Changes to a Minibinder Against a Ferritin-like Protein

The target is a bacterial ferritin-like domain-containing protein.

Target sequence: MNINSFDRLYLHTLKDIYNAEKQLVKALPEMQKAASSEKLKKAFEDHLNETKHQVERIEEIFESLAFSPGGVTCEAMKGLIKEGKEIIEASEIPSDVKDAGLIAAAQKVEHYEIASYGTAIHFARLLGNERAVELLEETLEEEKNADALLNEVATSQVNEKAASRQSGEVGQQGGGGRPSASR

Starting binder sequence: QPPPPTFPELARLRVKFARQISGNESIRDFWRRLNDDDDDDEMSEEAAEAEDRIDRLVERELQ

Co-folded model of the target and the binder:
């Protein structure tokens, strides 16, 4: 699509987000499988269901505009998913370290999406595309909540490590990595 | 000369022509059928041709 007007910039932005969401739908199951924390696995599983609905919201917007939602590849999301795959595929990594890496990769995704939806909402308002504003705002709220949940999981993971130290056991929180000697 | 149409006016015009092309099929089902579901993130040639056809109909109407 040729980005030669504000309307076309808006449409390109939506098509880019659509592709990003479709890529994320494919990536979230792999992140869930790679996670060890049950809280983190549930966060990925729940967000997969949210992301499928977010795809449908974008399809509703494009139906109302009589445009296909396809035709753009989100290169930014490809890069973010590639970085997440490096964590998934890491060998000899303790499971708690892997979970921390998965959270970091996932939060980069959420913040990319928060920025992208914020931009799309502003463009939609300027164009008077009121139904799109409603749908995109619903998704933006979900992305902010997903990011907040990942912060909570990260914080509770740190507390679990601290509690293990107090018991005199040095955690093997890597799921069979190197046990730390209590000294 | 009349002012250029607003974005919502263009959207309504596009929907009018999309319905003429899709017949009894909903516009959402029309795009899903042309894009062949989830196998590819790229727009199919058929979907691209349909989008271009709608673009041309809109341009002709606004001349």
């Amino acid at each position: 699509m040729n980005i030669n007007s504000f309307d076309r910039l808006y449409l390109h932005t939506l098509k880019d987000i659509y592709n990003a969401e479709k890529q994320l739908v494919k990536a979230l199951p792999e992140m869930q499988k790679a996670a060890s924390s049950e809280k983190l696995k549930k966060a990925f599983e729940d967000h997969l269901n949210e992301t499928k609905h977010q795809v449908e919201r974008i399809e509703e917007i494009f139906e109302s505009l009589a445009f296909s939602p396809g035709g753009v590849t989100c290169e930014a999301m490809k890069g973010l998913i590639k970085e997440g795959k490096e964590i998934i595929e890491a060998s000899e990594i303790p499971s708690d370290v892997k979970d921390a890496g998965l959270i970091a990769a996932a939060q980069k995704v959420e913040h990319y999406e928060i920025a992208s939806y914020g931009t799309a909402i502003h463009f939609a308002r300027l164009l008077g595309n009121e139904r799109a504003v409603e749908l995109l705002e619903e998704t933006l709220e979900e992305e902010k909540n997903a990011d907040a949940l990942l912060n909570e999981v990260a914080t509770s993971q740190v507390n679990e490590k601290a509690a293990s130290r107090q018991s005199g056991e040095v955690g093997q929180q890597g799921g069979g990595g190197r046990p730390s000697a209590s000294r | 000369q009349p002012p250029p149409p607003t974005f919502p006016e263009l959207a309504r015009l596009r929907v009018k022509f999309a319905r003429q092309i899709s017949g009894n099929e909903s516009i959402r089902d029309f795009w899903r059928r042309l894009n062949d579901d989830d196998d590819d993130d790229e727009m199919s040639e058929e979907a691209a041709e349909a989008e271009d056809r709608i673009d041309r109909l809109v341009e002709r109407e606004l001349q």

No experiment stands behind these structures or binding outcomes; all are predictions.

1. Against its parent, the starting binder, the design with tyrosine in place of Ile27 and valine in place of Asp55 loses on predicted affinity. In helix 2, Ile27 rests against target Glu63, and the larger tyrosine also reaches target Ala66 and Phe67. In helix 3, valine gives up the salt bridge from Asp55 to target Arg8. That loss may outweigh the added packing, although the two changes are not separated. The parent, always the best design so far, is kept.

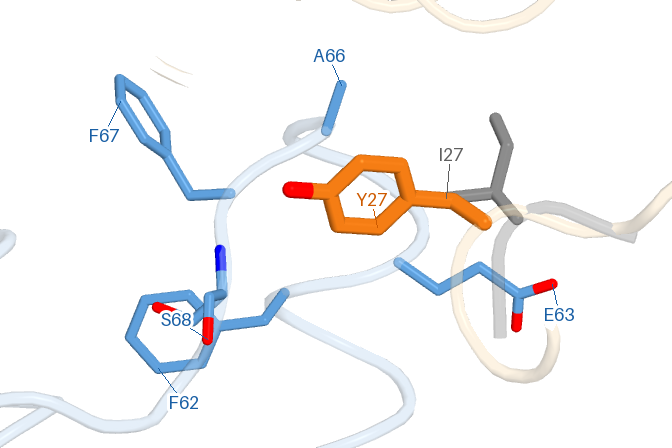
Tyrosine in place of Ile27 near target Glu63, Ala66 and Phe67, with the old side chain gray, the new one orange and target residues blue. In every panel, a dashed line is a polar contact in that particular model; a bond that most other predictions lack is treated as absent in the text.

2. Introducing alanine in place of Ser22 is expected to leave binding about the same. Neither side chain makes a lasting contact with the target from this position in helix 1. A salt bridge appears elsewhere, between binder Asp40 and target Lys26, but brings no evident advantage. The change is not carried forward.

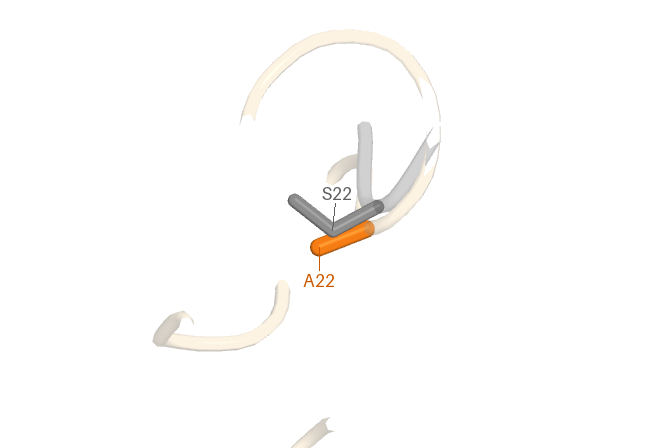
Alanine in place of Ser22, with no target residue close enough to draw.

3. The binder carrying glutamate in place of Ala11 falls far short of the parent in modelled binding. Ala11, in helix 1, sets its methyl group against target Leu65, whereas the new design cannot be placed reliably on the target. A long, charged side chain probably fits poorly against this nonpolar neighbor. Alanine stays.

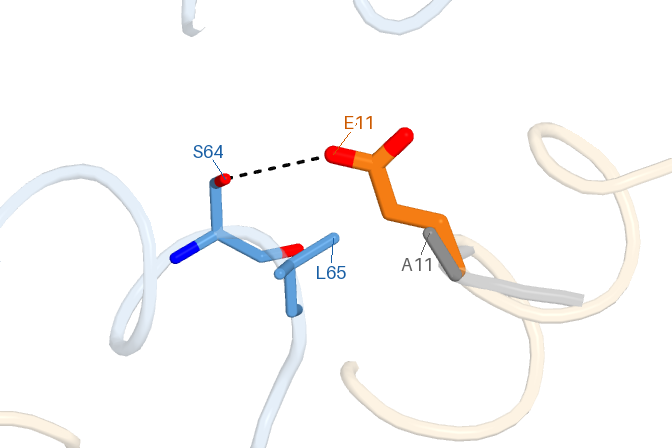
Glutamate in place of Ala11, beside target Ser64 and Leu65.

4. The design with glutamine in place of Phe7 and leucine in place of Arg14 is predicted to be strongly affinity-lowering. In the parent's helix 1, Phe7 lies among target Asp7, Tyr10, Leu65, Leu127 and Asn129, while Arg14 hydrogen-bonds to the target backbone at Leu65 and Ala66. No dependable bound arrangement emerges for the new design. Glutamine lacks the broad nonpolar ring and leucine's side chain cannot donate hydrogen bonds, so either change could be responsible. Both are dropped.

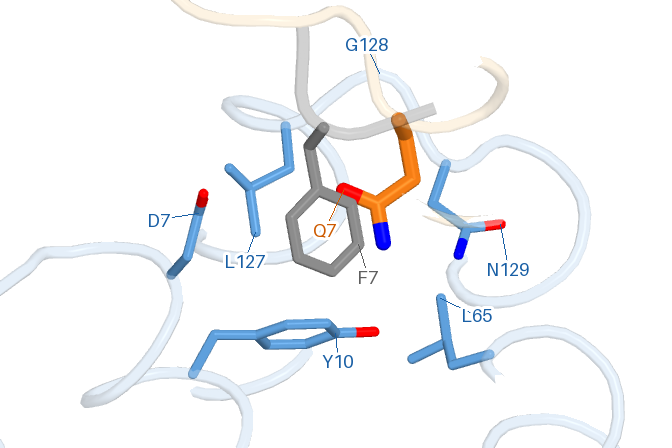
Glutamine in place of Phe7, among target Asp7, Tyr10, Leu65, Leu127 and Asn129.

5. Against the parent, the design with glutamine in place of Arg14 and serine in place of Asp41 loses on computed affinity. Gln14 still touches target Ala66 and Phe67 and bonds to the backbone of Ala66, but the bond to target Leu65 is gone. In the binder's loop, Asp41 only grazes the target, while Ser41 bonds through its backbone to target Thr73. That gain may be too small to pay for losing arginine, and the parent stands.

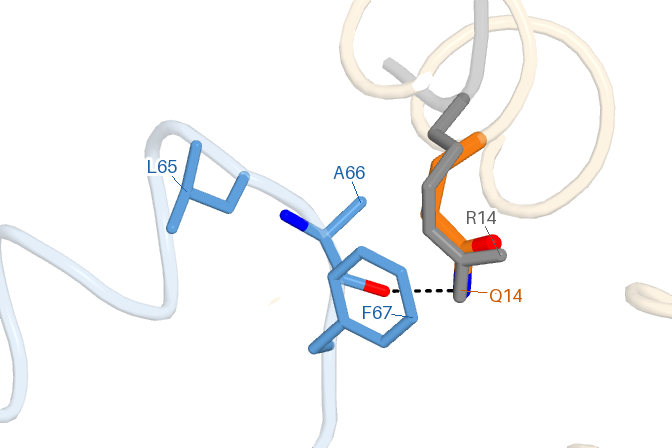
Glutamine in place of Arg14, beside target Leu65, Ala66 and Phe67.

6. Introducing leucine in place of Ala11 and tyrosine in place of Ile27 is expected to lower binding sharply. The parent's residues touch target Leu65 and Glu63, respectively, but the new complex is too uncertain to assign contacts. Tyr27 still allows a defined complex in design 1, so suspicion falls on crowding at position 11, which would also fit the glutamate result. Neither change is kept.

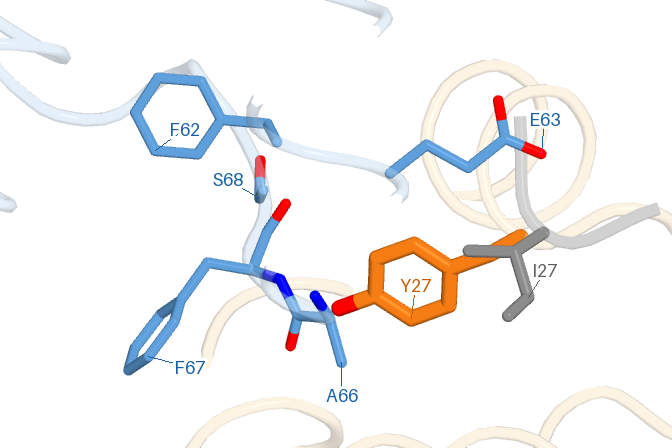
Tyrosine in place of Ile27, near target Glu63, Ala66 and Phe67.

7. The binder carrying phenylalanine in place of Arg14 and leucine in place of Trp31 greatly underperforms the parent in predicted binding. Arg14 and Trp31, from helices 1 and 2, both lie against target Ala66 and Phe67 and hydrogen-bond to the target backbone. Neither new side chain can form such bonds, which may explain why the design finds no well-defined position on the target. The parent is retained.

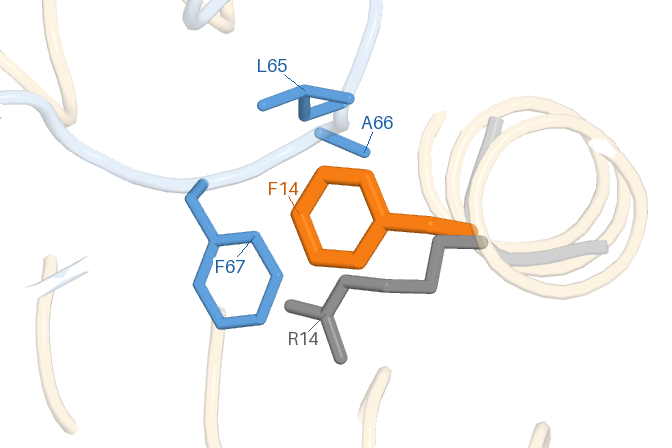
Phenylalanine in place of Arg14, laid onto the parent's pose beside target Leu65, Ala66 and Phe67.

8. The design with tyrosine in place of Arg14 is computed to be strongly affinity-lowering. Tyrosine touches target Phe67 and hydrogen-bonds to target Arg8, removing a close approach of two positive charges. However, it forfeits both of arginine's bonds to the target backbone at Leu65 and Ala66. This single change isolates position 14 and suggests that those bonds matter more than relief of the repulsion. Arginine stays.

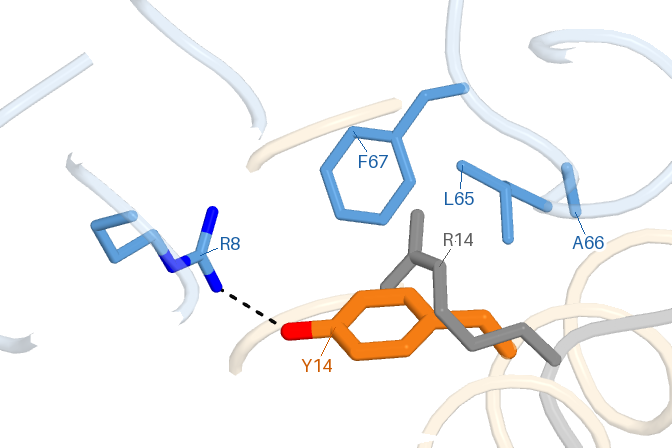
Tyrosine in place of Arg14, with target Arg8, Leu65, Ala66 and Phe67.

9. Against the parent, the design with glutamate in place of Val15 loses heavily on predicted affinity. Val15, in helix 1, only brushes target Glu63, Ser64 and Ala66, and glutamate brushes Ala66 alone. These contacts do not explain so large a loss, though an added negative charge near target Glu63 is one possible cause. The change is discarded.

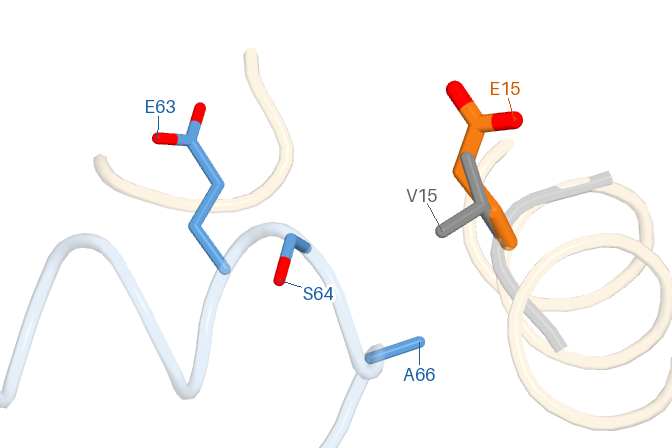
Glutamate in place of Val15, near target Glu63, Ser64 and Ala66.

10. Introducing lysine in place of Arg32 and glycine in place of Asp41 is expected to raise binding to the target. Lys32, in helix 2, preserves the salt bridge to target Glu59. Where Asp41 merely skims target Asn19 and Gly71, Gly41 forms backbone-to-backbone hydrogen bonds with target Gly71 and Val72. Glycine's conformational freedom plausibly lets the two loops pair, although neither change is tested alone. This design becomes the parent.

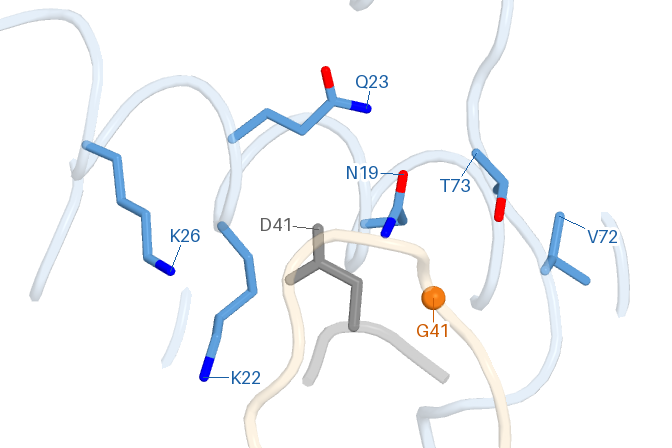
Glycine in place of Asp41, near target Asn19, Lys22, Val72 and Thr73.

11. The binder carrying methionine in place of Pro8 and valine in place of Asp38 outperforms the parent in modelled binding. Pro8, in helix 1, scarcely reaches target Leu127 and Gly128, whereas the longer methionine settles against target Gly128 and Asn129. Loop position 38 holds no stable contact before or after, but nearby binder Asp40 gains a salt bridge to target Lys22, while the loop loses hydrogen bonds to target Val72 and Thr73. The benefit could come from either site, and both changes pass into the new parent.

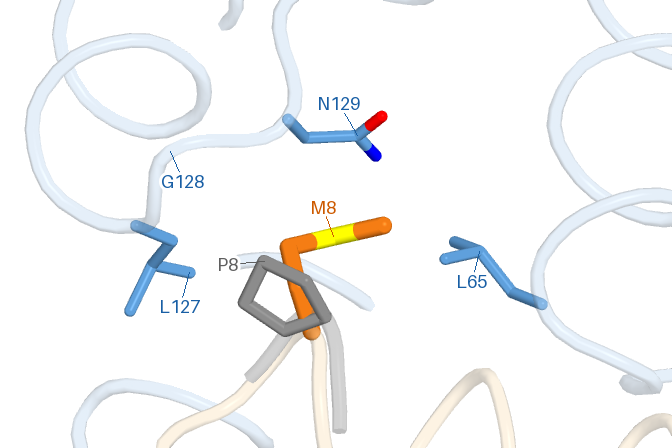
Methionine in place of Pro8, with target Leu65, Leu127, Gly128 and Asn129.

12. The design with leucine in place of Ala48 is predicted to be roughly affinity-preserving. Neither residue engages the target from this site in helix 3. In the binder's loop, Gly41 regains its backbone bond to target Val72 while Asp40 loses its salt bridge to target Lys22, shifts that may offset each other. The parent remains.

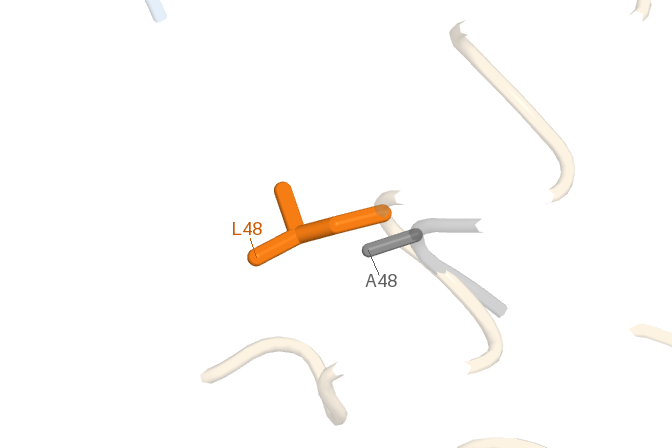
Leucine in place of Ala48, with no target residue near enough to show.

13. Against the parent, the design with phenylalanine in place of Trp31 wins on computed affinity. The smaller ring still lies against target Phe67 and Ser68, but gives up the contact with target Ala66 and the hydrogen bond to the Phe67 backbone. Meanwhile, the backbone of binder Arg28 gains a hydrogen bond to target Glu63. A more compact ring may let helix 2 seat better, and tryptophan's hydrogen bond appears dispensable. Phe31 is carried forward.

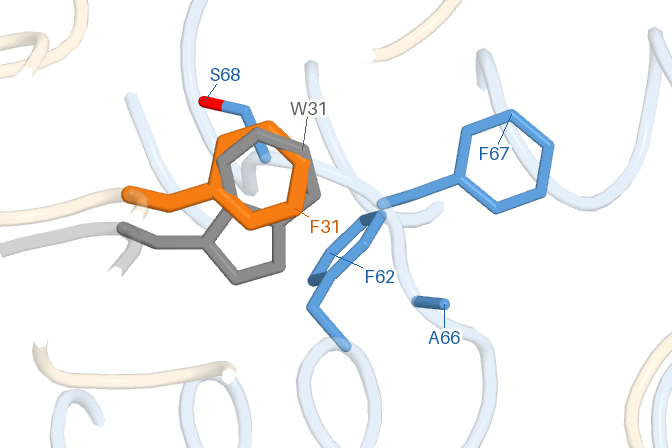
Phenylalanine in place of Trp31, beside target Phe62, Ala66, Phe67 and Ser68.

14. Introducing leucine in place of Ala48, now in the Phe31 parent, is expected to leave binding essentially intact. Position 48 again makes no persistent contact. The backbone bond between binder Gly41 and target Val72 returns without clear benefit, suggesting that this bond adds little. Alanine is kept.

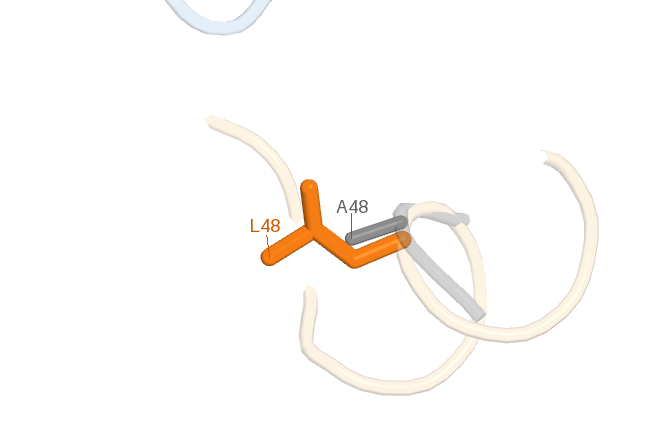
Leucine in place of Ala48, with no target residue within drawing range.

15. The binder carrying isoleucine in place of Leu10 roughly matches the parent in predicted binding. Leu10, in helix 1, has only a glancing contact with target Asp7, and isoleucine has none that lasts. Exchanging similar nonpolar side chains at the rim of the interface seems to matter little, and the parent is unchanged.

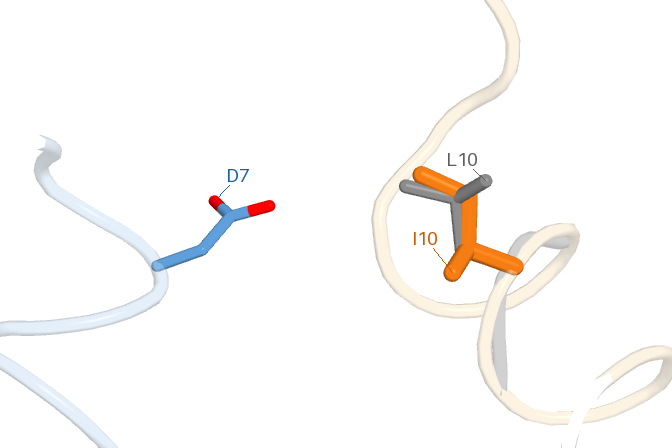
Isoleucine in place of Leu10, near target Asp7.

16. The design with valine in place of Ala50 and alanine in place of Glu61 is computed to be approximately affinity-preserving. Both positions lie in helix 3 and have no regular target partner in either design. Binder Arg14 loses its packing against target Ala66 and comes close to target Arg8, with no apparent net cost. Neither change is adopted.

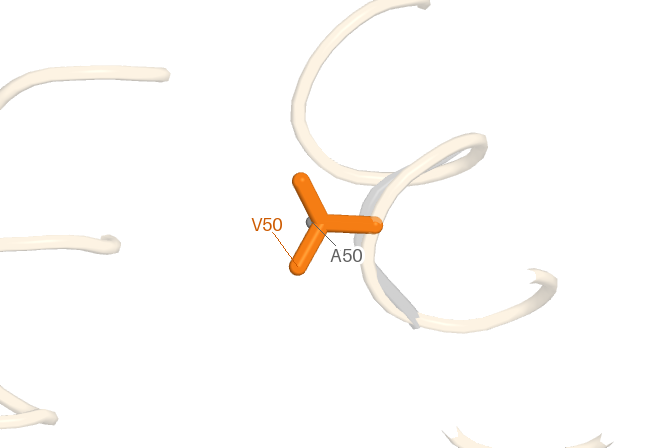
Valine in place of Ala50, with no target residue close enough to appear.

17. Against the parent, the design with lysine in place of Arg14 and glutamine in place of Gly41 loses by a wide margin on predicted affinity. Lys14 keeps the positive charge and the contact with target Phe67, but not the bonds to the target backbone at Leu65 and Ala66. Gln41 retains the backbone bond to target Gly71 and adds contact with target Asn19. Binder Glu51 also loses its salt bridge to target Lys15. Given design 8, losing arginine's branched set of hydrogen-bond donors is the likelier cause, though glutamine may contribute. Both changes are dropped.

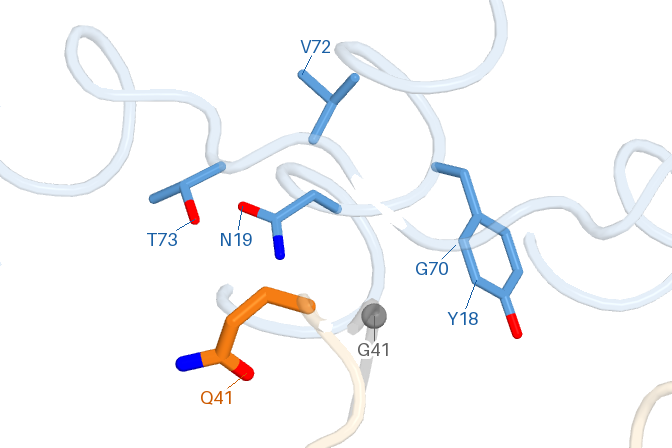
Glutamine in place of Gly41, near target Tyr18, Asn19, Gly70, Val72 and Thr73.

18. Introducing leucine in place of Phe31 and serine in place of Met43 is expected to lower binding greatly. Leu31 touches target Phe67 but no longer Ser68. In the binder's loop, Met43 stretches across target Ser68, Gly70 and Gly71, while the short serine hardly reaches the two glycines. Both changes thin the packing on one target loop, which probably explains the loss, though their shares are unknown. The parent is kept.

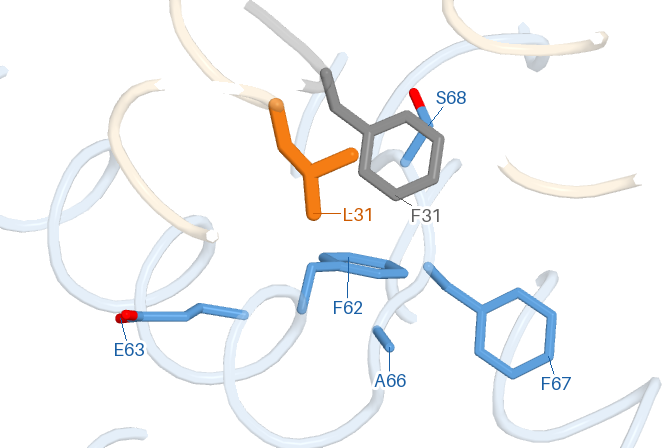
Leucine in place of Phe31, near target Ala66, Phe67 and Ser68.

The best binder overall is design 13, which has a confidently modelled interface and is predicted to bind far better than the starting binder. It carries methionine in place of Pro8, phenylalanine in place of Trp31, lysine in place of Arg32, valine in place of Asp38 and glycine in place of Asp41.

Final binder sequence: QPPPPTFMELARLRVKFARQISGNESIRDFFKRLNDDVDDGEMSEEAAEAEDRIDRLVERELQ

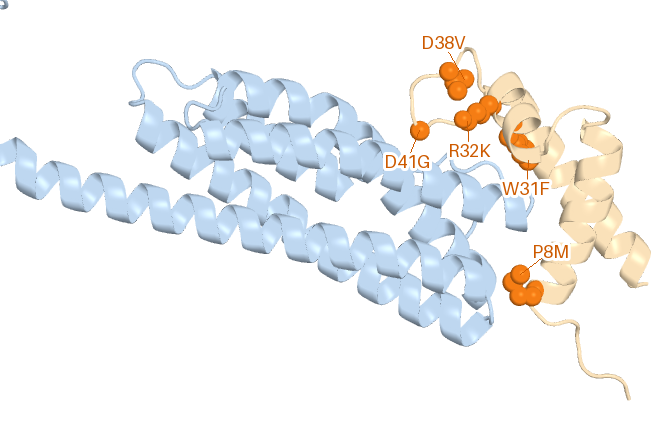
The whole final complex, with the target pale blue, the binder pale orange and side chains that differ from the start as orange spheres.

The predictions favor a binder that grips the target from Leu65 to Gly71 through packing and hydrogen bonds to its backbone. On the binder, this calls for arginine at 14, a small side chain at 11, and phenylalanine in preference to tryptophan at 31. They also favor an aromatic ring at 7, methionine at 8 and 43, and glycine at 41, although that evidence comes from paired changes.

Around this center, the modelled charges are complementary. Binder Arg28 and Lys32 meet target Glu63 and Glu59, binder Asp40 meets target Lys22 and Lys26, and binder Glu51 and Asp55 meet target Lys15 and Arg8. None of these pairs is tested alone.

The predictions disfavor replacing binder Arg14, adding bulk or charge at 11, placing glutamate at 15, and trimming 31 and 43 together to leucine and serine. The changes tried at binder positions 10, 22, 48, 50 and 61 leave expected binding about where it is.